Student: The target is an ATP-dependent zinc protease from Pannonibacter.

Target sequence: MSMSTDPTPSRSSATPTELDGKLVVGWKEWVSLPDLGVPRLMAKFDTGARSSALHVPRAQVIEIDGRAHVNFDLDTDAPDAGGLLRHTAPLLDLRRVKSSSGHAEQRLTIHTTLSFAGLQWQIELTLTDRSDMKLPMLVGRSAMHSRLIIDPSRSFLAGRRVRKPSQKSR

Starting minibinder: MSEEEYRKVFDKLVLKLTKRSNDLEMIGVFLEFGIIDHKVFGLTDEEKDDFIDANVKYYDKYLKQ

In silico complex, binder last:
């Protein structure tokens, strides 16, 4: 539609197209991480990566009730939060991930909810201190599986807010 | 070994390793392969054996298939 005319770019909440039960989305979109108190951040949808990643400036393993957890900081644009939010989540795993630079590293990994395009689902999220990441979050193939088709020539197809979930929960 | 039992052993081991070393790469290699000298991380031979047993049995029973 926008490709057949010269439309003014709109950041409206246009409903994403479905194809074969999957949402067609751009290679970068606004998402939220409600479990982490992040109402809005930009994420790259990267079919070249298996695992999702979030840039965090600090993360460490701590013990809560005998179980391993990750305590980490998030950079946030929220002015009333002072620019950093501190979170704790159960440690899922240490996961070896090769970065786009070719270097492999071990990353602390957690579960969290990804909210995007009117849908919410649990993803596995690796945490990395990589200020060289162009966007604060990368959504990998394991999080996209069976849900999304990526249009690499477009961005923000889901807009800021997407209506009605089209997926079965859980 | 059940997934719950594996989880308890994993958590115990990770907590001990991260209290003694901040080298996450070495810790990750040990957790994945069990090939690093466990005494560098302050583990007893029994603790190493417990982790190896848990990891092998869980992998063979629940993950390798």
């Amino acid at each position: 539609m926008s490709m057949s005319t010269d439309p003014t770019p709109s950041r409206s909440s246009a409903t994403p197209t479905e194809l074969d039960g999957k949402l067609v989305v751009g290679w970068k979109e606004w998402v939220s991480l409600p479990d982490l108190g992040v109402p809005r951040l930009m994420a790259k949808f990267d079919t070249g990566a298996r695992s999702s990643a979030l840039h965090v400036p600090r993360a460490q393993v701590i013990e809560i009730d005998g179980r391993a957890h990750v305590n980490f900081d998030l950079d946030t644009d929220a002015p009333d939060a002072g620019g950093l939010l501190r979170h704790t989540a159960p440690l899922l795993d240490l996961r070896r991930v090769k970065s786009s630079s070719g270097h492999a590293e071990q990353r602390l990994t957690i579960h969290t909810t990804l909210s995007f395009a009117g849908l919410q689902w649990q993803i596995e999220l690796t945490l990395t201190d990589r200020s060289d990441m162009k966007l604060p979050m990368l959504v990998g193939r394991s999080a996209m599986h069976s849900r999304l088709i990526i249009d690499p020539s477009r961005s923000f197809l889901a807009g800021r807010r997407v209506r009605k979930p089209s997926q079965k929960s859980r | 070994m059940s997934e719950e039992e594996y989880r308890k052993v994993f958590d115990k081991l990770v907590l001990k390793l991260t209290k003694r070393s901040n080298d996450l790469e070495m810790i990750g290699v040990f957790l994945e392969f069990g090939i690093i000298d466990h005494k560098v991380f302050g583990l007893t031979d029994e603790e190493k054996d417990d982790f190896i047993d848990a990891n092998v049995k869980y992998y063979d029973k629940y993950l390798k298939q």

All structures and effects on binding discussed here are computed predictions, not measurements.

The first variant is E32D. What happens?

Tutor: Glu32, on the binder's second helix, only grazes the target's Arg96 and Gln106. The replacement is a predicted loss, and the binder can no longer be placed on the target with confidence. Aspartate keeps the charge but is one carbon shorter, so reach toward Arg96 may matter, though such light contact is thin evidence.

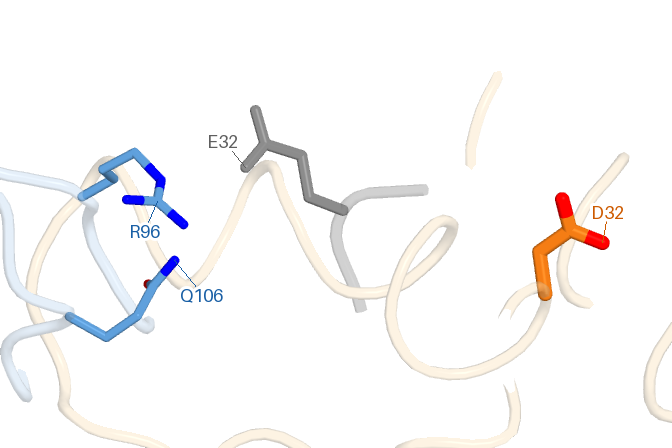
E32D is shown near target Arg96 and Gln106, with the old side chain gray, the new one orange and target residues blue. Throughout, dashed lines are the polar contacts of just the one model drawn; the discussion ignores those that don't recur across predictions.

Student: What about L15K, on the first helix?

Tutor: The binder's Leu15 rests against target Glu63 and Ala68. Lysine is disfavored by the calculation, and no reliable complex emerges. A positive charge might seem a natural partner for Glu63, but this spot probably needs leucine's fit against Ala68 and the carbon stem of the glutamate.

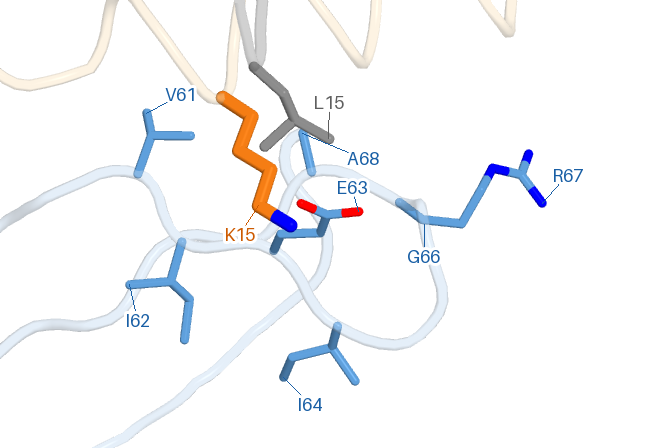
L15K is overlaid on the earlier pose, near target Val61, Glu63 and Ala68.

Student: How does L24Y fare?

Tutor: Leu24, on the binder's second helix, meets target Leu108. This variant is inferior by the score. Its position on the target is uncertain, so I can only infer that a large ring with a polar tip fits poorly where two leucines met.

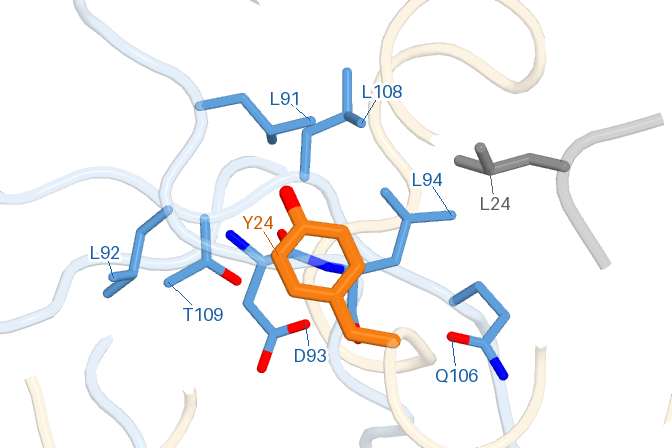
L24Y is overlaid on the earlier pose, near target Leu94, Gln106 and Leu108.

Student: Back at the binder leucine that touches target Glu63 and Ala68, what does L15Q do?

Tutor: It is expected to hurt, and it leaves the binder without a dependable placement. Glutamine is neutral, so lysine's charge cannot be the whole problem at this position. Both replacements give up a compact, nonpolar side chain, which may be what counts.

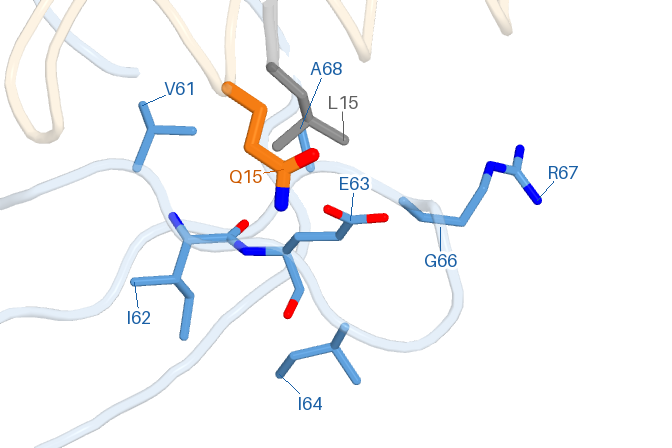
L15Q is overlaid on the earlier pose, beside target Glu63, Arg67 and Ala68.

Student: And F10M?

Tutor: Phe10, on the binder's first helix, lies against target Leu91 and Asp93. The calculation disfavors methionine here and gives no trustworthy arrangement of the two chains. Methionine is also hydrophobic, but its thin, flexible chain probably cannot substitute for the broad face of a ring.

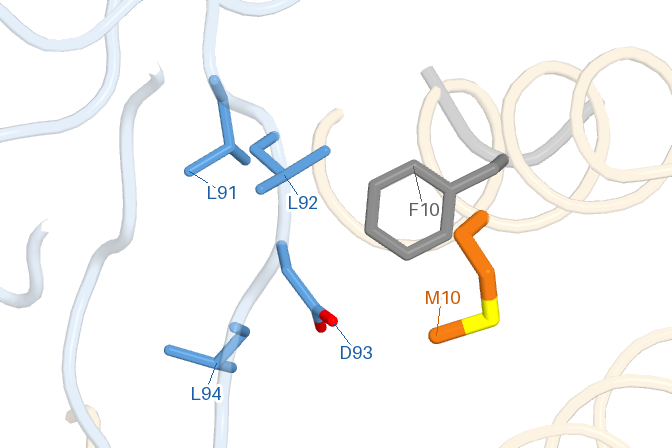
F10M is shown with target Leu91, Leu92, Asp93 and Leu94.

Student: What comes of N55K?

Tutor: Asn55 sits on the binder's third helix and has no lasting contact with the target. The score is essentially unchanged. Lysine finds no partner either, which probably explains the indifference, and the replacement is not kept.

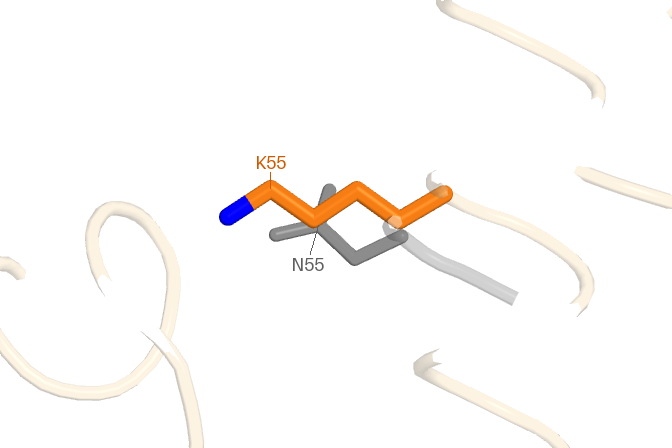
N55K is shown, with no target residue close enough to draw.

Student: Suppose the binder's Leu15 is given another nonpolar side chain to face target Glu63 and Ala68, with L15M?

Tutor: That is a predicted loss, again without a credible docked structure. Lysine, glutamine and methionine differ widely in polarity, yet all are longer and more flexible than leucine. This suggests that its branched shape matters and that hydrophobicity alone is insufficient. The starting design remains the current lead.

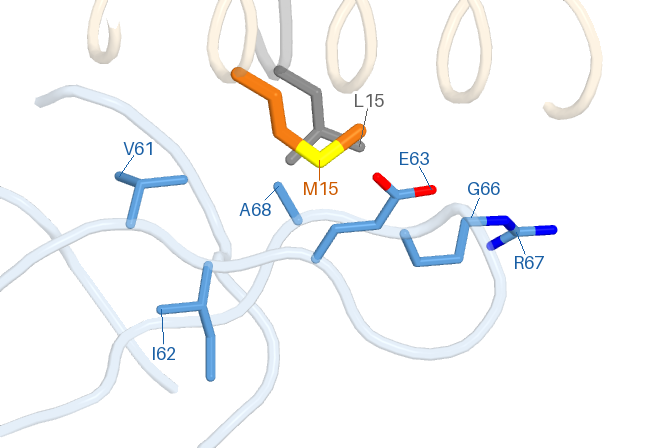
L15M is shown with target Val61, Glu63 and Ala68.

Student: What does S21T do?

Tutor: Ser21 lies in the loop between the binder's first two helices and makes no consistent target contact. Threonine brings a large predicted gain, and this variant becomes the current lead. Thr21 has no regular partner either. Elsewhere, binder Arg7 now leans on target Arg67, while binder Asp11 and Leu31 lose their packing against target Ala68 and Leu94, respectively. These shifts do not readily explain so large an effect. Threonine's branching may restrict the loop and help position the helices.

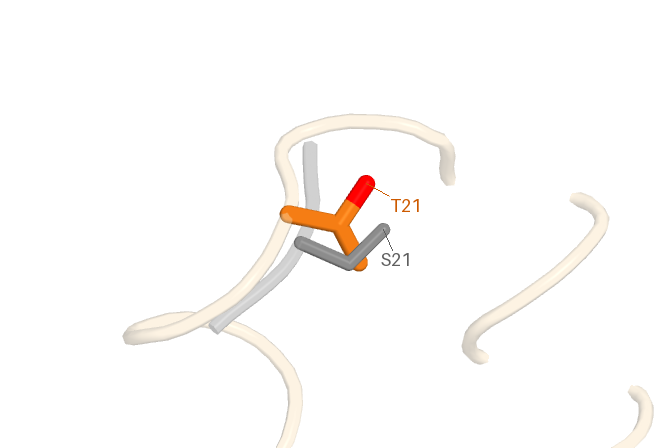
S21T is shown, with no target residue within drawing range.

Student: How about V14I, T18V and F30V together?

Tutor: In the current lead, Val14 touches target Leu91 and Thr18 touches target Val61, both from the first helix. Phe30, on the second, has no stable target contact. The combination is superior by the score, so all three join Thr21 in the current lead. Ile14 and Val18 keep the same partners, Val30 has none, and binder Arg7 loses its contact with target Arg67. Isoleucine adds a carbon and valine swaps a hydroxyl for a methyl, which plausibly suits their nonpolar partners, but no single replacement can be credited.

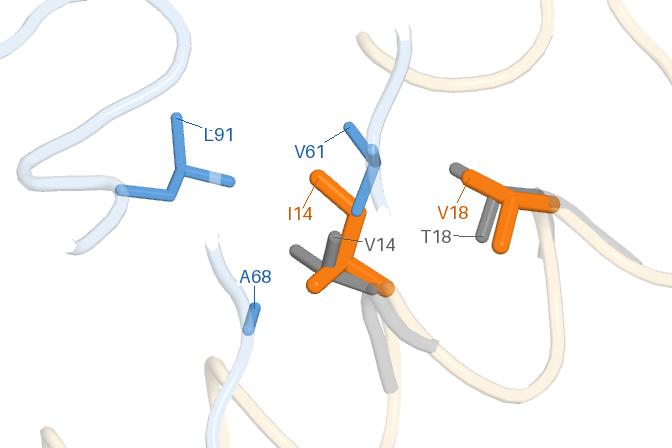
V14I and T18V are shown with target Val61, Ala68 and Leu91.

Student: What is the prediction for H38Y?

Tutor: His38, on the binder's second helix, does not regularly touch the target. Tyrosine is expected to hurt and is not adopted. It makes no lasting contact either, so the interface offers no explanation.

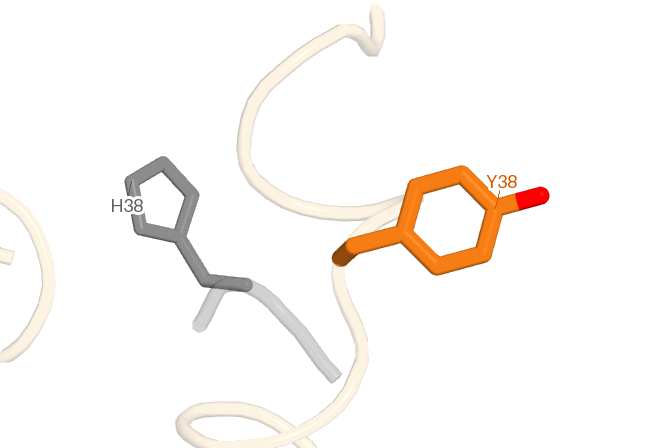
H38Y is shown, with no target residue near enough to include.

Student: And the combination of D37E, V56F and K57E?

Tutor: Asp37 is on the binder's second helix, Val56 and Lys57 are on its third, and none engages the target consistently. The variant comes out about level, so the current lead stands. The new residues also lack target partners, which may be why a bulky ring and a charge reversal pass with little net effect.

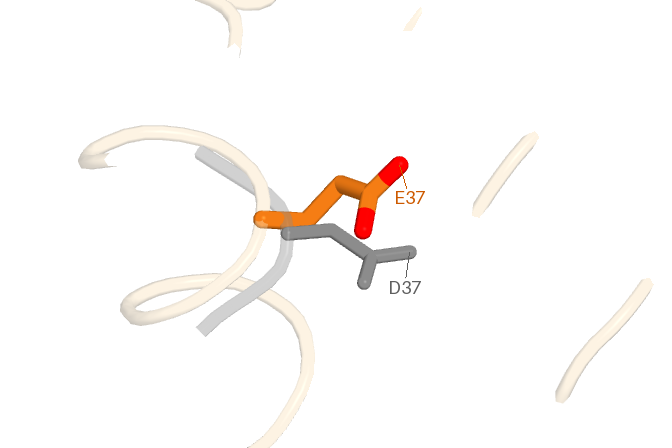
D37E is shown, with no target residue close enough to appear.

Student: What happens with I14V, L24V, E25A and I27S?

Tutor: All four binder residues touch the target. Ile14 meets Leu91, Leu24 meets Gln106 and Leu108, and Ile27 meets Leu94. Glu25 lies along target Glu105 and Gln106 and hydrogen-bonds to the latter's backbone. The result is a large predicted loss, with no convincing bound arrangement. Every replacement shortens a side chain, so the set probably removes too much contact surface, though the individual effects cannot be separated.

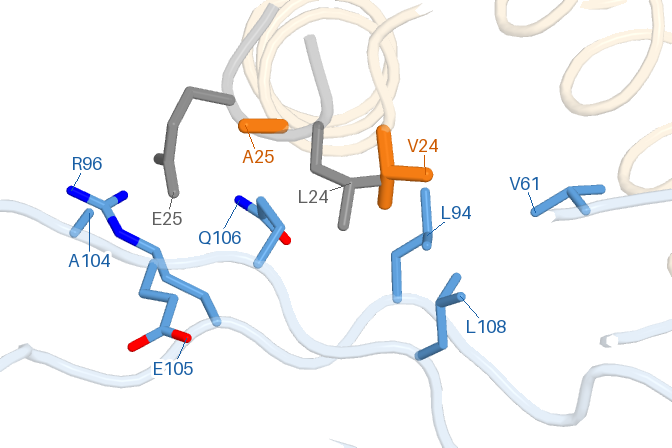
L24V and E25A are shown with target Leu94, Glu105, Gln106 and Leu108.

Student: What about D11L, I14V and E25Y?

Tutor: The binder's Asp11, on the first helix, touches target Arg67 and Ala68 and forms a salt bridge with the arginine. Ile14 and Glu25 have the partners just described. This variant is strongly disfavored by the calculation, and its docking is unresolved. Leucine cannot form the salt bridge, which is one plausible cause, but the smaller valine or the bulky tyrosine could contribute.

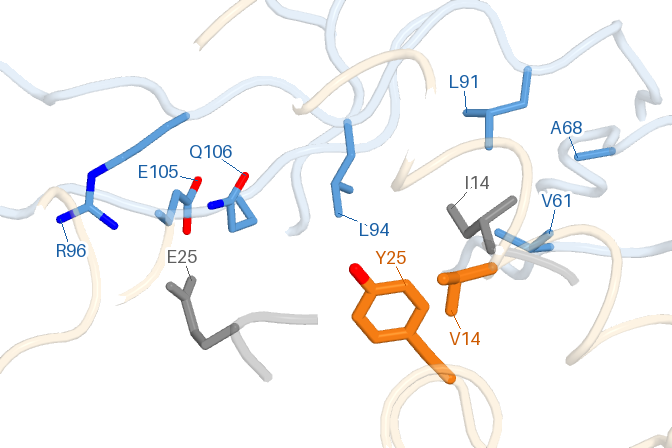
E25Y and I14V are overlaid on the earlier pose, near target Leu91, Glu105 and Gln106.

Student: And if E25Y comes with L15A and L24A instead?

Tutor: Along with Glu25, that replaces the binder leucines facing target Glu63 and Ala68 on one side, and Gln106 and Leu108 on the other. By the score, it is far inferior. Ala15 reaches only Glu63, and Ala24 just brushes target Leu94 and Gln106. Tyr25 lies against target Arg96, Ala104 and Gln106, with a backbone hydrogen bond to Gln106.

The first helix's contacts also shift. Phe10 reaches target Ala68, Asp11 hydrogen-bonds to that residue's backbone, and Ile14 trades target Leu91 for Val61. The new contacts apparently cannot make up for two trimmed leucines, although tyrosine may carry its own cost.

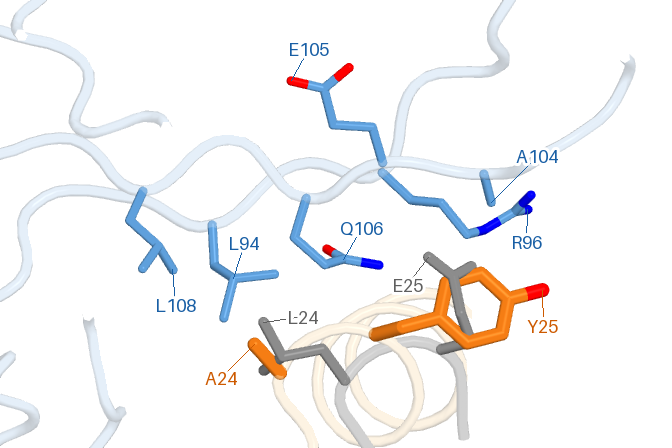
E25Y and L24A are shown with target Arg96, Ala104, Gln106 and Leu108.

Student: How do F10N, V18Y and G28M fare?

Tutor: Binder Phe10 covers target Leu91 and Asp93, Val18 meets target Val61, and Gly28, on the second helix, lightly touches target Leu94 and Gln106. These replacements are expected to hurt badly, and no clear binding geometry is found. Asparagine removes the ring, while tyrosine and methionine may crowd places where small residues sat close to the target. Any of them could be responsible.

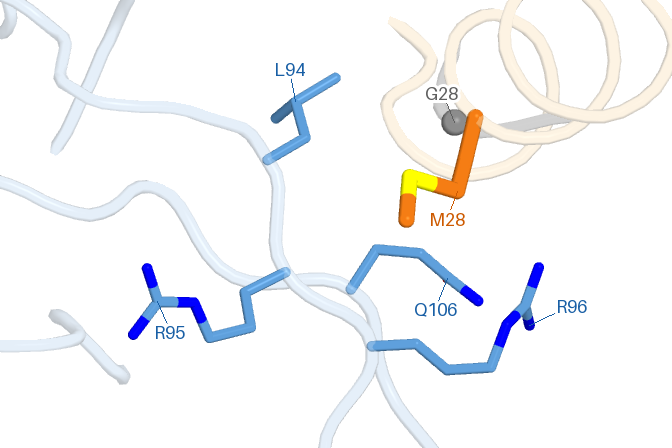
G28M is shown with target Leu94, Arg95, Arg96 and Gln106.

Student: What do I36K, V40K, K48I and A54K do?

Tutor: Ile36 and Val40 are on the binder's second helix, and Lys48 and Ala54 are on its third. None has a persistent target contact. The set is favored by the calculation and becomes part of the current lead. The new side chains have no regular target partners, but binder Tyr6 gains a hydrogen bond to target Asp93, and binder Asp11 gains one to the backbone of target Ala68. The benefit may be indirect, through helix packing or added positive charge, and cannot be assigned to one replacement.

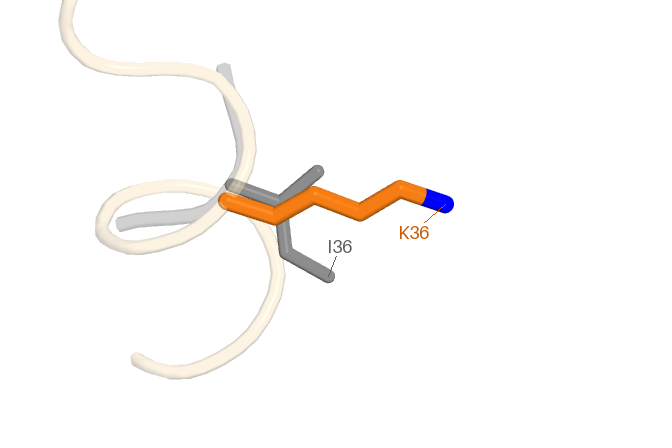
I36K is shown, with no target residue near enough to draw.

Student: What about K57E by itself?

Tutor: Lys57, on the binder's third helix, has no consistent partner on the target. The prediction shows no appreciable change, and the current lead stays. Glutamate also remains unengaged, which suggests that charge at this position matters little.

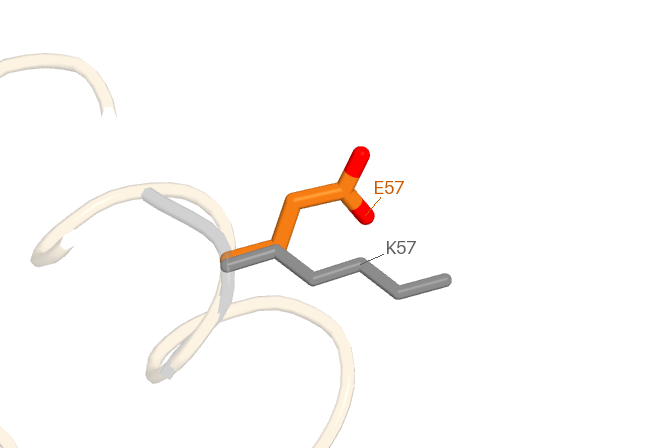
K57E is shown, with no target residue in drawing range.

Student: And I14F, K40A and N55H?

Tutor: Binder Ile14 sits against target Leu91, while Lys40 and Asn55 make no sustained target contact. A large loss is predicted, and the binder's placement becomes unreliable. An oversized ring at position 14 is the likeliest cause, but replacements away from the interface have mattered before, so the other two cannot be cleared.

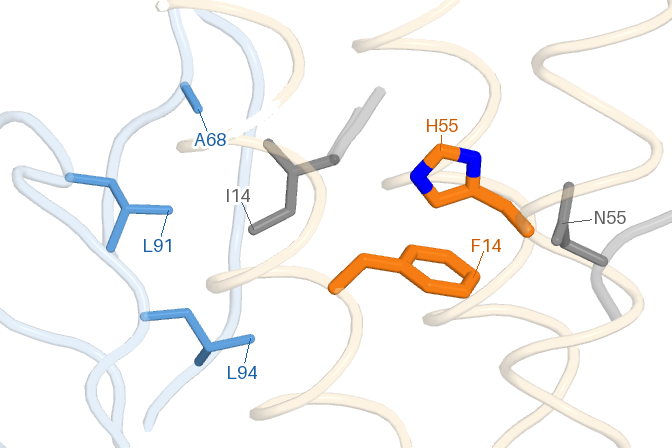
I14F and N55H are overlaid on the earlier pose, with target Ala68, Leu91 and Leu94.

Student: Which design is best overall?

Tutor: It is the one carrying V14I, T18V, S21T, F30V, I36K, V40K, K48I and A54K. It is far superior to the start by the score, and its interface is predicted with confidence.

Final sequence: MSEEEYRKVFDKLILKLVKRTNDLEMIGVVLEFGIKDHKKFGLTDEEIDDFIDKNVKYYDKYLKQ

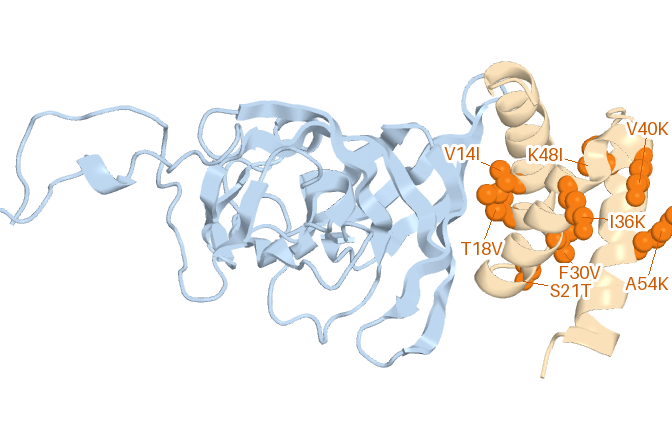
The final complex is shown with the target pale blue, the binder pale orange and the side chains that differ from the start as orange spheres.

Student: So what does this target want from a binder?

Tutor: The predictions favor two helices presenting closely fitted nonpolar side chains to a site made mostly of strands. On the first helix, they favor an aromatic Phe10 and a branched Ile14 against target Leu91, Leu15 against target Glu63 and Ala68, and a small Val18 against target Val61. On the second, Leu24 meets target Gln106 and Leu108, while Ile27 and Leu31 cover target Leu94.

Polar groups complete the modelled interface. Binder Asp11 and Glu25 form salt bridges with target Arg67 and Arg96 and hydrogen-bond to the backbones of Ala68 and Gln106, respectively. Binder Tyr6 bonds to target Asp93, and binder Arg7 to the backbones of target Leu91 and Leu92.

Beyond these contacts, the predictions favor threonine at binder position 21 and keeping Glu32 and His38. They argue against flexible substitutes for Phe10 or Leu15 and against tyrosine at 24. With less certainty, since those replacements came in groups, they also argue against trimming the nonpolar contacts, removing the acids at 11 and 25, or putting bulky side chains at 14, 18 or 28.